Q: The target is a bacterial addiction module antidote protein of the HigA family: MVKKRIPPVHPGVYLKELLDELALSQYRLAKDIGVSAMRVNYVVNGKRPVTAELALRLGRYFGQNPRYWLNIQSRYDMDTVEDTLSDQVARQIRPLAVAVAAIA

The starting antibody Fv, numbered sequentially along each chain, is: VH: EVQLVESGAEVKKPGSSVKVSCKASGYTFIFRPLHWVRQAPGQGLEWMGGIDPLLGETYYAQKFQGRVTITADESTSTAYMELSSLRSEDTAVYYCARLRNIRHYYFDVWGQGTTVTVSS VL: QSALTQPASVSGSLGQSVTISCTGTSSDVGGGYYVSWYQQHPGKAPNLMIYETNRGSGVSNRFSGSKSGNTASLTISGLQAEDEADYYCSSYISDNRFVFGGGTKLTVL

The two are predicted to dock like this:
């Protein structure tokens, strides 16, 4: 993948933005979606990912497609790993060769 | 320093098509939808449609359904609006605008506008 | 889709306050969605001023927004010459569709 013009953005940034715009506390969110306040805090601060299960809870709560949160997390994960490991992976792993002669 | 920079002015004949571009910078392109709003001379703002590149969804005002196509190219951070079967009443300034997020619906950044003139 | 109803024009003197109304229906303004307000000077793109009761980035505290029922209001206090512009309200309606008001020309006397 080509270089990013801005750093990968953790889903927690968007979650914090949404909470701020709704004037909704992390405590109230955690209570209403049935997770610990510490878990919400870690996600907001970029210390833990949005899992598929959390994406489902957030999507249900905010009236959003759960894929919204999961797609943000997936993009963050791929952008991050490509920024840090892409050259190493290319050096260490050779693509599988397809044997055309096996057809004959 | 979020910016939306649109393509240059166009002069078109009736019955032809126009494709306006909107290049985004200063943010992660796919995480905010982009919408198109036009303004005929001396008239108000009219919403045309938009695209959410993260979800792969497009939205169109019913008035433009079948004539407008909105696309996005993530590799260039560019959205496009194509309006076909142009008529003189399509003469307008065409703006792209960024939707802040899909829960709170307001347009926080606007392009400079692209003037499209449809005349014979 | 129907435009939201705004007065065609309003005027006020320097230093005074004006209020611009934006009336829709229970399906848009009254539907619990943010109403946003945009200022447009001649020849320029619209610029976000207000979303619901919050000011956009860099917007003077002379601008405020409120909403009651199917009507939203933009209030501009301490009118200055630079406030002379067109003002548009907008609302989400459903399924990621939007509507704008017809616009209000503010004249500063």
């Amino acid at each position: 993948m080509v270089k990013k013009r801005i750093p990968p953005v953790h889903p927690g940034v968007y979650l914090k933005e949404l909470l701020d715009e709704l004037a909704l506390s992390q405590y109230r969110l955690a209570k209403d979606i049935g997770v610990s306040a510490m878990r919400v805090n870690y996600v907001v601060n970029g210390k833990r990912p949005v899992t598929a299960e959390l994406a489902l809870r957030l999507g249900r709560y905010f009236g959003q497609n759960p894929r919204y949160w999961l797609n943000i997390q997936s993009r963050y994960d791929m952008d991050t790993v490509e920024d840090t490991l892409s050259d190493q992976v290319a050096r260490q792993i050779r693509p599988l060769a397809v044997a055309v002669a096996a057809i004959a | 320093e979020v910016q939306l920079v649109e393509s240059g002015a166009e002069v078109k004949k009736p019955g032809s098509s126009v494709k306006v571009s909107c290049k985004a910078s200063g943010y992660t392109f796919i995480f905010r939808p982009l919408h198109w709003v036009r303004q005929a001379p001396g008239q108000g703002l009219e919403w045309m449609g938009g695209i959410d590149p993260l979800l792969g969804e497009t939205y169109y005002a019913q008035k433009f359904q079948g004539r407008v196509t909105i696309t996005a190219d993530e590799s260039t951070s560019t959205a496009y609006m194509e309006l076909s079967s142009l008529r003189s009443e399509d003469t307008a300034v065409y703006y792209c605008a960024r939707l802040r997020n899909i829960r709170h619906y307001y347009f926080d950044v606007w392009g400079q506008g692209t003037t499209v003139t449809v005349s014979s | 889709q129907s435009a939201l109803t705004q007065p065609a024009s309003v005027s006020g003197s320097l230093g005074q306050s004006v209020t611009i109304s934006c009336t829709g229906t229970s399906s848009d303004v009254g539907g619990g969605y943010y109403v946003s307000w945009y200022q447009q000077h001649p020849g320029k793109a619209p610029n976000l001023m207000i979303y619901e009761t919050n000011r956009g980035s860099g917007v003077s505290n002379r601008f405020s927004g409120s909403k009651s029922g199917n009507t939203a209001s933009l209030t501009i206090s301490g009118l200055q010459a630079e406030d002379e512009a067109d003002y548009y309200c907008s609302s989400y309606i459903s399924d990621n569709r939007f509507v704008f008001g017809g616009g209000t020309k503010l004249t500063v006397l």

A: All structures and outcomes here are computed predictions, not laboratory measurements.

Q: What happens with VH Arg32Trp + VH Glu57Thr + VL Tyr34Glu?

A: VH Arg32 only grazes target Tyr14, and the other two make no lasting contact. Predicted binding is improved, so this design becomes the parent, the basis for further swaps. VH Trp32 lies against target Tyr14 and Leu18, where a ring probably suits the nonpolar surface better than a charge, though the other swaps may contribute.

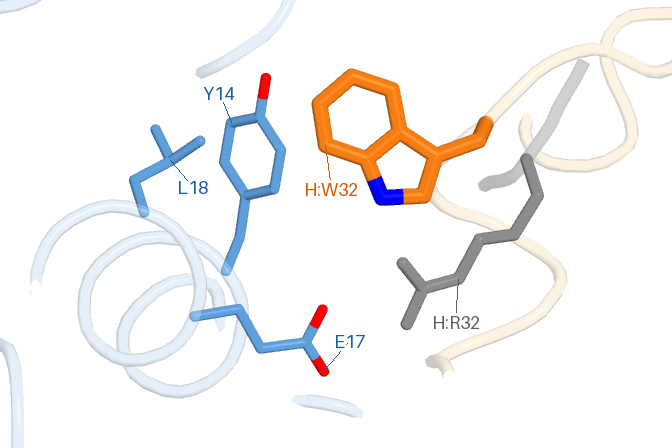
VH Arg32Trp beside target Tyr14, Glu17 and Leu18, with the old side chain gray, the new one orange and the target blue. In every panel, a dashed line is a polar contact in that particular model; a bond that most other predictions lack is treated as absent in the text.

Q: And VH Phe31Tyr + Arg100Ile?

A: VH Phe31 nestles among target Val9, Val13, Tyr14, Glu17 and Ile72, while VH Arg100 forms a salt bridge with target Glu21. Predicted binding is greatly reduced, and no reliable complex emerges. Burying a hydroxyl in a largely nonpolar pocket may be costly, as may losing the charge pair.

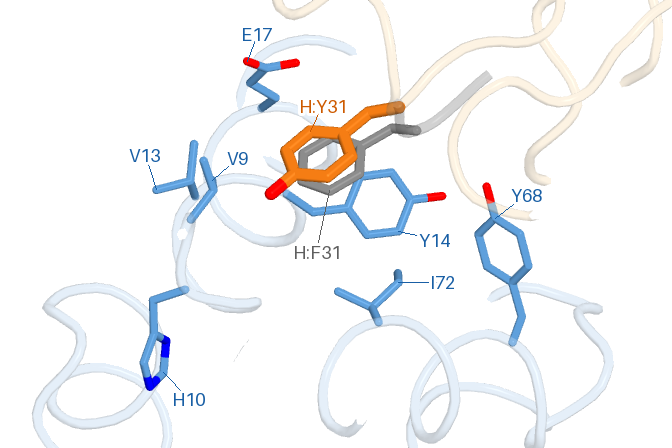
VH Phe31Tyr among target Val9, Val13, Tyr14 and Ile72.

Q: What about VH Phe31Tyr + Leu55Val + Arg103Thr?

A: VH Phe31 fills that pocket, VH Leu55 touches target Asn71, and VH Arg103 makes backbone-to-backbone hydrogen bonds with target Phe62 and Gly63. The swaps sharply reduce predicted binding, leaving the antibody's placement uncertain. The recurring tyrosine is a suspect, but it is not isolated.

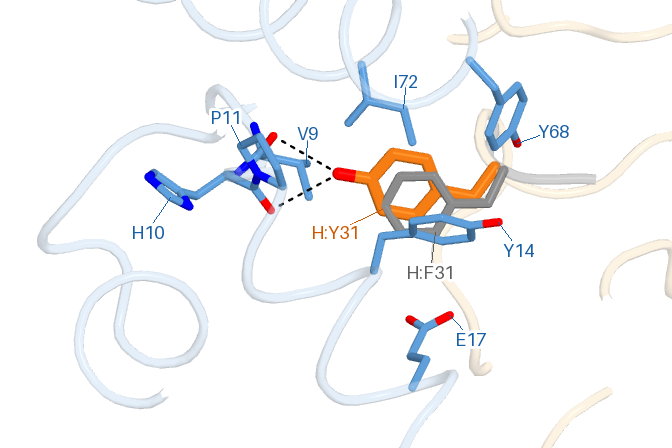
VH Phe31Tyr near target Val9, Tyr14, Tyr68 and Ile72.

Q: How does VH Asp52Val + Leu54Gln + Asn101Tyr fare?

A: VH Leu54 rests on target Tyr68, Asn71 and Ile72. VH Asp52 brushes target Tyr68, and VH Asn101 skims target Gly63 and Gln64. Predicted binding is much reduced, with no dependable structure. Polar glutamine may be a poor match for the patch leucine covers.

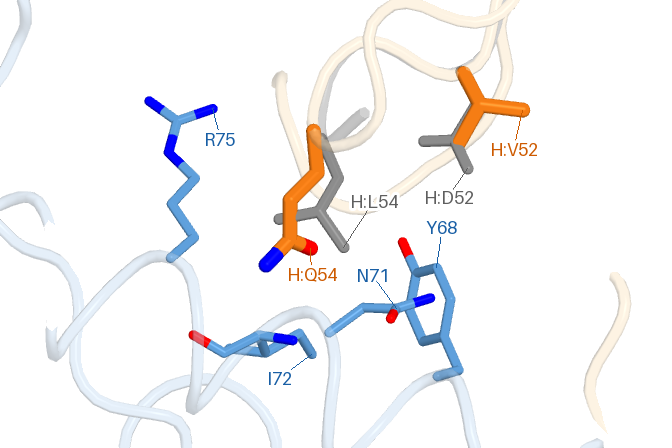
VH Leu54Gln + Asp52Val overlaid on the parent's pose, near target Tyr68, Asn71 and Ile72.

Q: What of VH Phe31Tyr + Leu54Met + Arg100Lys?

A: VH Phe31 and Leu54 both touch target Ile72, and VH Arg100 pairs with target Glu21. Although the swaps are conservative, predicted binding is heavily reduced and no clear arrangement appears. Lysine keeps the positive charge, which points suspicion toward fit, particularly that of VH Tyr31.

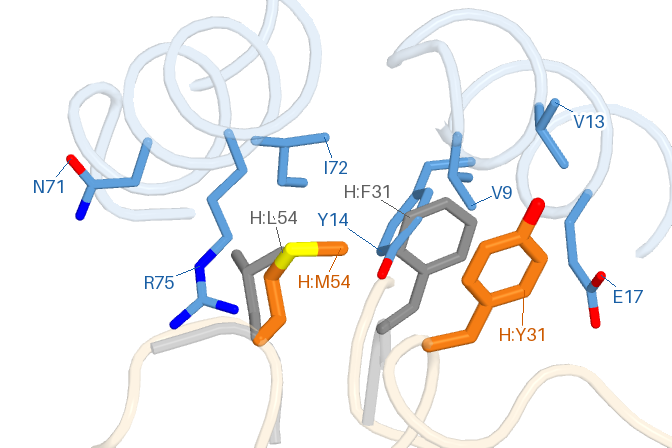
VH Phe31Tyr + Leu54Met with target Val9, Tyr14, Asn71 and Ile72.

Q: And VH Ile30Leu + Phe31Leu?

A: VH Ile30 contacts target Ile6, Val9 and Arg75, next to the pocket holding VH Phe31. There is a large reduction in predicted binding. The antibody shifts, with VH Leu30 meeting target Tyr14 and VH Leu31 meeting target Glu17. Nonpolar character alone seems insufficient here without the matching shape.

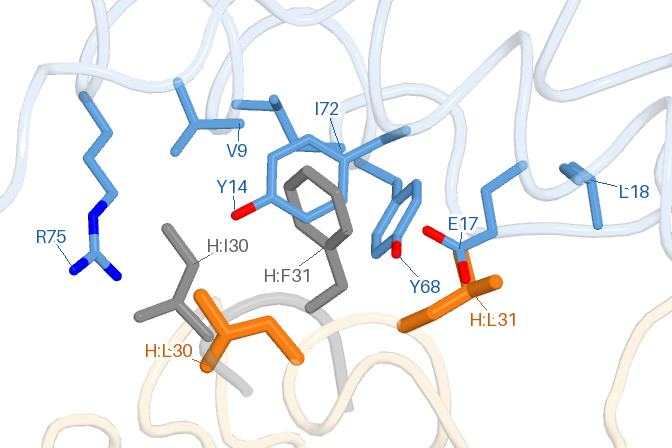
VH Ile30Leu + Phe31Leu with target Val9, Tyr14, Glu17 and Arg75.

Q: What does VH Thr28Ile + Trp32Met + Leu54Asp do?

A: VH Thr28 hydrogen-bonds to target Glu17, VH Trp32 covers target Tyr14 and Leu18, and VH Leu54 sits on target Tyr68, Asn71 and Ile72. Predicted binding is severely reduced, with no trustworthy complex. Likely costs are the lost threonine hydroxyl and a charge placed against mostly nonpolar side chains.

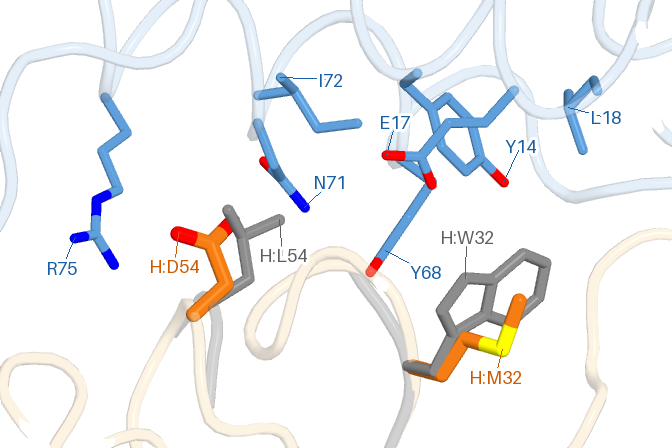
VH Leu54Asp + Trp32Met overlaid on the parent's pose, near target Tyr14, Leu18, Tyr68 and Ile72.

Q: How about VH Trp32His + Arg100Phe + Asp108Asn?

A: VH Trp32 touches target Tyr14 and Leu18, VH Arg100 pairs with target Glu21, and VH Asp108 has no stable contact. This design improves predicted binding and becomes the parent. VH His32 makes only light contact, but VH Phe100 spreads over target Leu18, Glu21 and Leu22. Target Glu21 now takes a salt bridge from VH Arg98 and a hydrogen bond from VH Asn108. Together, the swaps appear to cover more of the helix while keeping its glutamate paired.

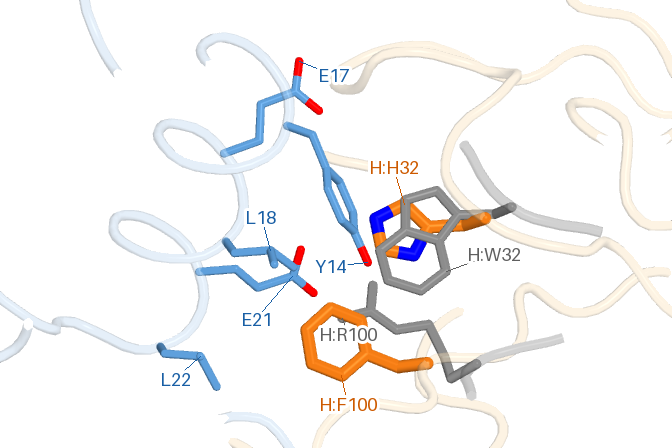
VH Trp32His + Arg100Phe along target Tyr14, Leu18, Glu21 and Leu22.

Q: And VH Ile102Val + His104Phe?

A: VH Ile102 contacts target Leu18, Phe62 and Gln64, while VH His104 has no consistent target partner. Predicted binding is improved, and both swaps pass into the parent. VH Val102 sits against target Leu22 and Phe62, and a backbone hydrogen bond links VH Leu54 to target Arg75. The smaller valine may seat more easily, although VH Phe104, still without steady contact, could act indirectly.

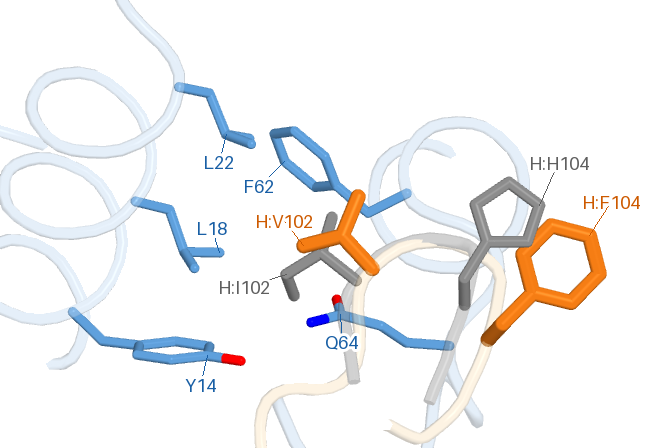
VH Ile102Val + His104Phe with target Leu18, Leu22, Phe62 and Gln64.

Q: What comes of VH Ile30Thr + Phe31Asp + Leu54Arg?

A: VH Ile30 touches target Ile6 and Arg75, VH Phe31 occupies its pocket, and VH Leu54 covers the patch around target Ile72. Predicted binding is greatly reduced, with no convincing placement. Making three nonpolar contacts polar or charged probably dismantles the interface's core.

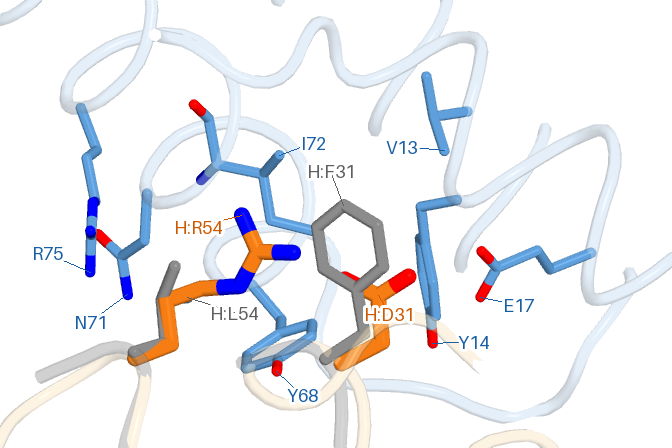
VH Phe31Asp + Leu54Arg overlaid on the parent's pose, near target Tyr14, Tyr68, Ile72 and Arg75.

Q: What about VH Asn101Gln + VL Tyr92Thr?

A: VH Asn101 lightly touches target Phe62, Gly63 and Gln64, and VL Tyr92 makes no lasting contact. Predicted binding is essentially unchanged, so the parent stays. VH Gln101 gains a backbone hydrogen bond with target Gln64, and VH Asp73 a salt bridge with target Lys3. These may merely replace interactions with water.

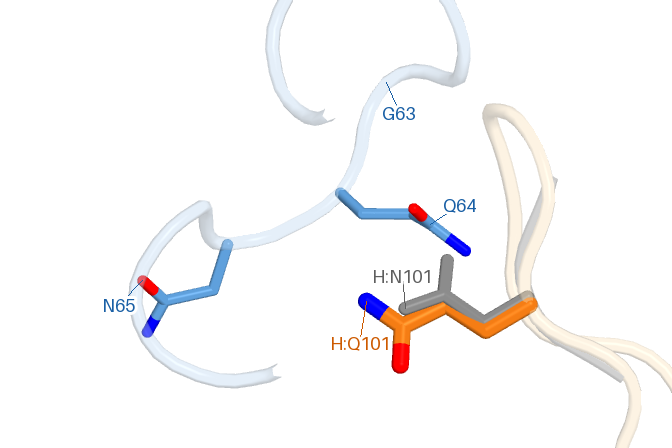
VH Asn101Gln beside target Gly63, Gln64 and Asn65.

Q: And VH Tyr106Lys + VL Tyr92Thr?

A: Neither tyrosine steadily engages the target. The swaps leave predicted binding about the same and are not kept. Their replacements make no stable contact either, suggesting that both positions are peripheral.

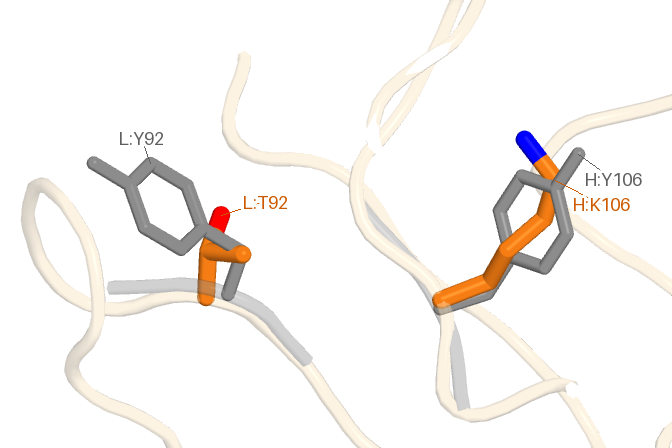
VH Tyr106Lys + VL Tyr92Thr, with no target residue close enough to draw.

Q: How does VH Pro53Gln + Val102Phe + Arg103Leu do?

A: VH Pro53 grazes target Arg75, VH Val102 touches target Leu22 and Phe62, and VH Arg103 bonds backbone to backbone with target Phe62. Predicted binding is strongly reduced. VH Gln53 still only grazes target Arg75, while VH Phe102 moves to target Tyr68 and VH Leu103 to target Gln64. The bulkier ring may push the loop out of place.

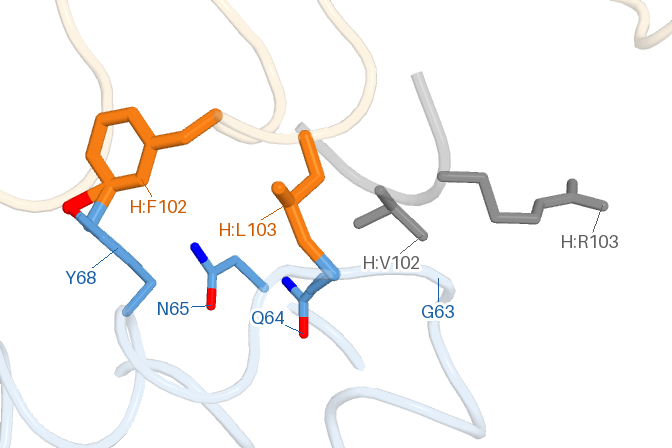
VH Val102Phe + Arg103Leu near target Gln64 and Tyr68, with the parent overlaid on the new pose.

Q: What of VH Tyr27Asn + Leu54Ile + Asn108Lys?

A: VH Tyr27 brushes target Glu17, VH Leu54 lies on target Tyr68, Asn71 and Ile72, and VH Asn108 hydrogen-bonds to target Glu21. The result is much reduced predicted binding. VH Asn27 reaches target Val9 and VH Lys108 forms a salt bridge with target Glu21, but VH Ile54 misses target Asn71, and VH Ile30 loses target Ile6 and Arg75. The disturbed packing plausibly outweighs the gains.

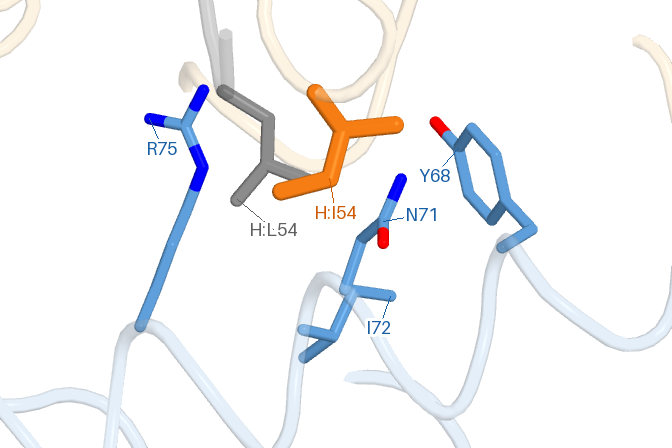
VH Leu54Ile against target Tyr68, Asn71, Ile72 and Arg75.

Q: And VH Phe100Arg + Arg103Leu?

A: VH Phe100 covers target Leu18, Glu21 and Leu22, and VH Arg103 holds the backbone of target Phe62. Predicted binding is sharply reduced. VH Arg100 pairs with target Glu21 but gives up both leucines. VH Leu103 touches target Leu18, Phe62 and Gln64 without the backbone bond. Either loss could be responsible.

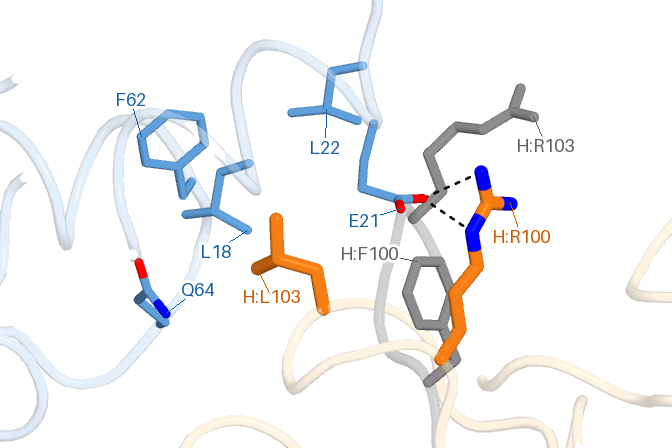
VH Phe100Arg + Arg103Leu near target Leu18, Glu21 and Phe62, with the parent overlaid on the new pose.

Q: What happens with VH Ile30Tyr + Phe31Gln + Arg98Lys?

A: VH Ile30 contacts target Ile6 and Arg75, VH Phe31 fills its pocket, and VH Arg98 pairs with target Glu21. These swaps greatly reduce predicted binding. VH Tyr30 keeps only target Arg75, and VH Lys98 loses the salt bridge. VH Gln31 retains a backbone bond with target Tyr68 but rests only against target Tyr14, probably leaving the pocket underfilled.

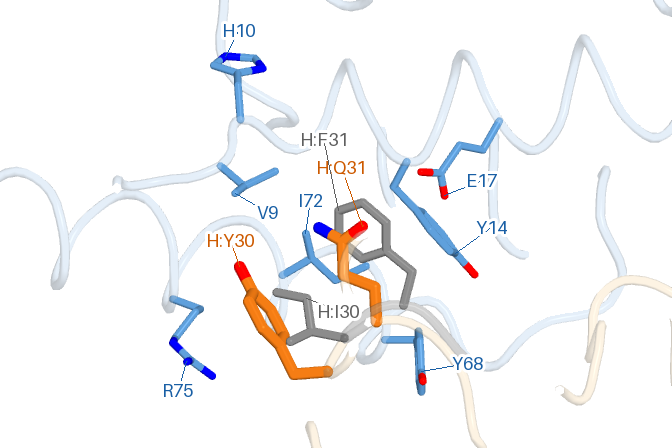
VH Phe31Gln + Ile30Tyr with target Val9, Tyr14, Tyr68 and Arg75.

Q: Which design is best overall?

A: It carries VH Arg32His + Glu57Thr + Arg100Phe + Ile102Val + His104Phe + Asp108Asn, along with VL Tyr34Glu. Its interface is confidently modelled, and its predicted binding is greatly improved over the start: VH: EVQLVESGAEVKKPGSSVKVSCKASGYTFIFHPLHWVRQAPGQGLEWMGGIDPLLGTTYYAQKFQGRVTITADESTSTAYMELSSLRSEDTAVYYCARLFNVRFYYFNVWGQGTTVTVSS VL: QSALTQPASVSGSLGQSVTISCTGTSSDVGGGYEVSWYQQHPGKAPNLMIYETNRGSGVSNRFSGSKSGNTASLTISGLQAEDEADYYCSSYISDNRFVFGGGTKLTVL

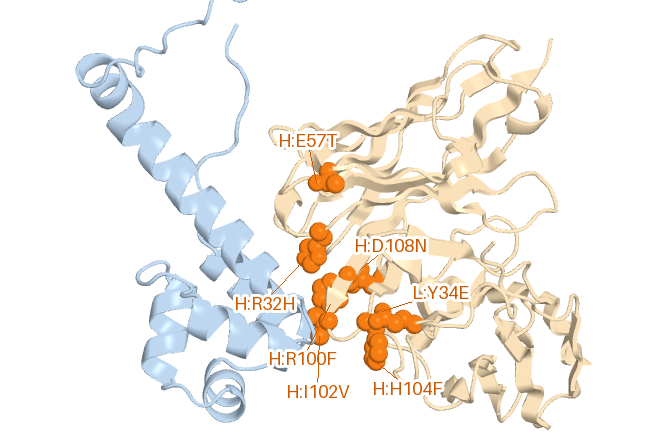
The final complex, with the target pale blue, the binder pale orange and side chains that differ from the start as orange spheres.

Q: What does this target want from a binder?

A: The predictions favor a nonpolar core supplied by VH. VH Phe31 fills the pocket of target Val9, Val13, Tyr14 and Ile72, VH Ile30 meets target Ile6 and Arg75, and VH Leu54 covers target Tyr68, Asn71 and Ile72. An aromatic ring at VH 100 and a compact nonpolar side chain at VH 102 suit target Leu18, Leu22 and Phe62.

Around that core, they favor polar partners: VH Thr28 for target Glu17, VH Arg98 and Asn108 for target Glu21, VH Glu74 for target Arg75, and the VH Arg103 backbone for target Phe62.

Because the swaps come in groups, individual effects remain inferences. Still, every design replacing VH Ile30, Phe31, Leu54 or Arg103 has much weaker predicted binding, even with conservative swaps. The predictions argue against putting polar groups in the core, adding bulk at VH 102, or trading close packing for another salt bridge.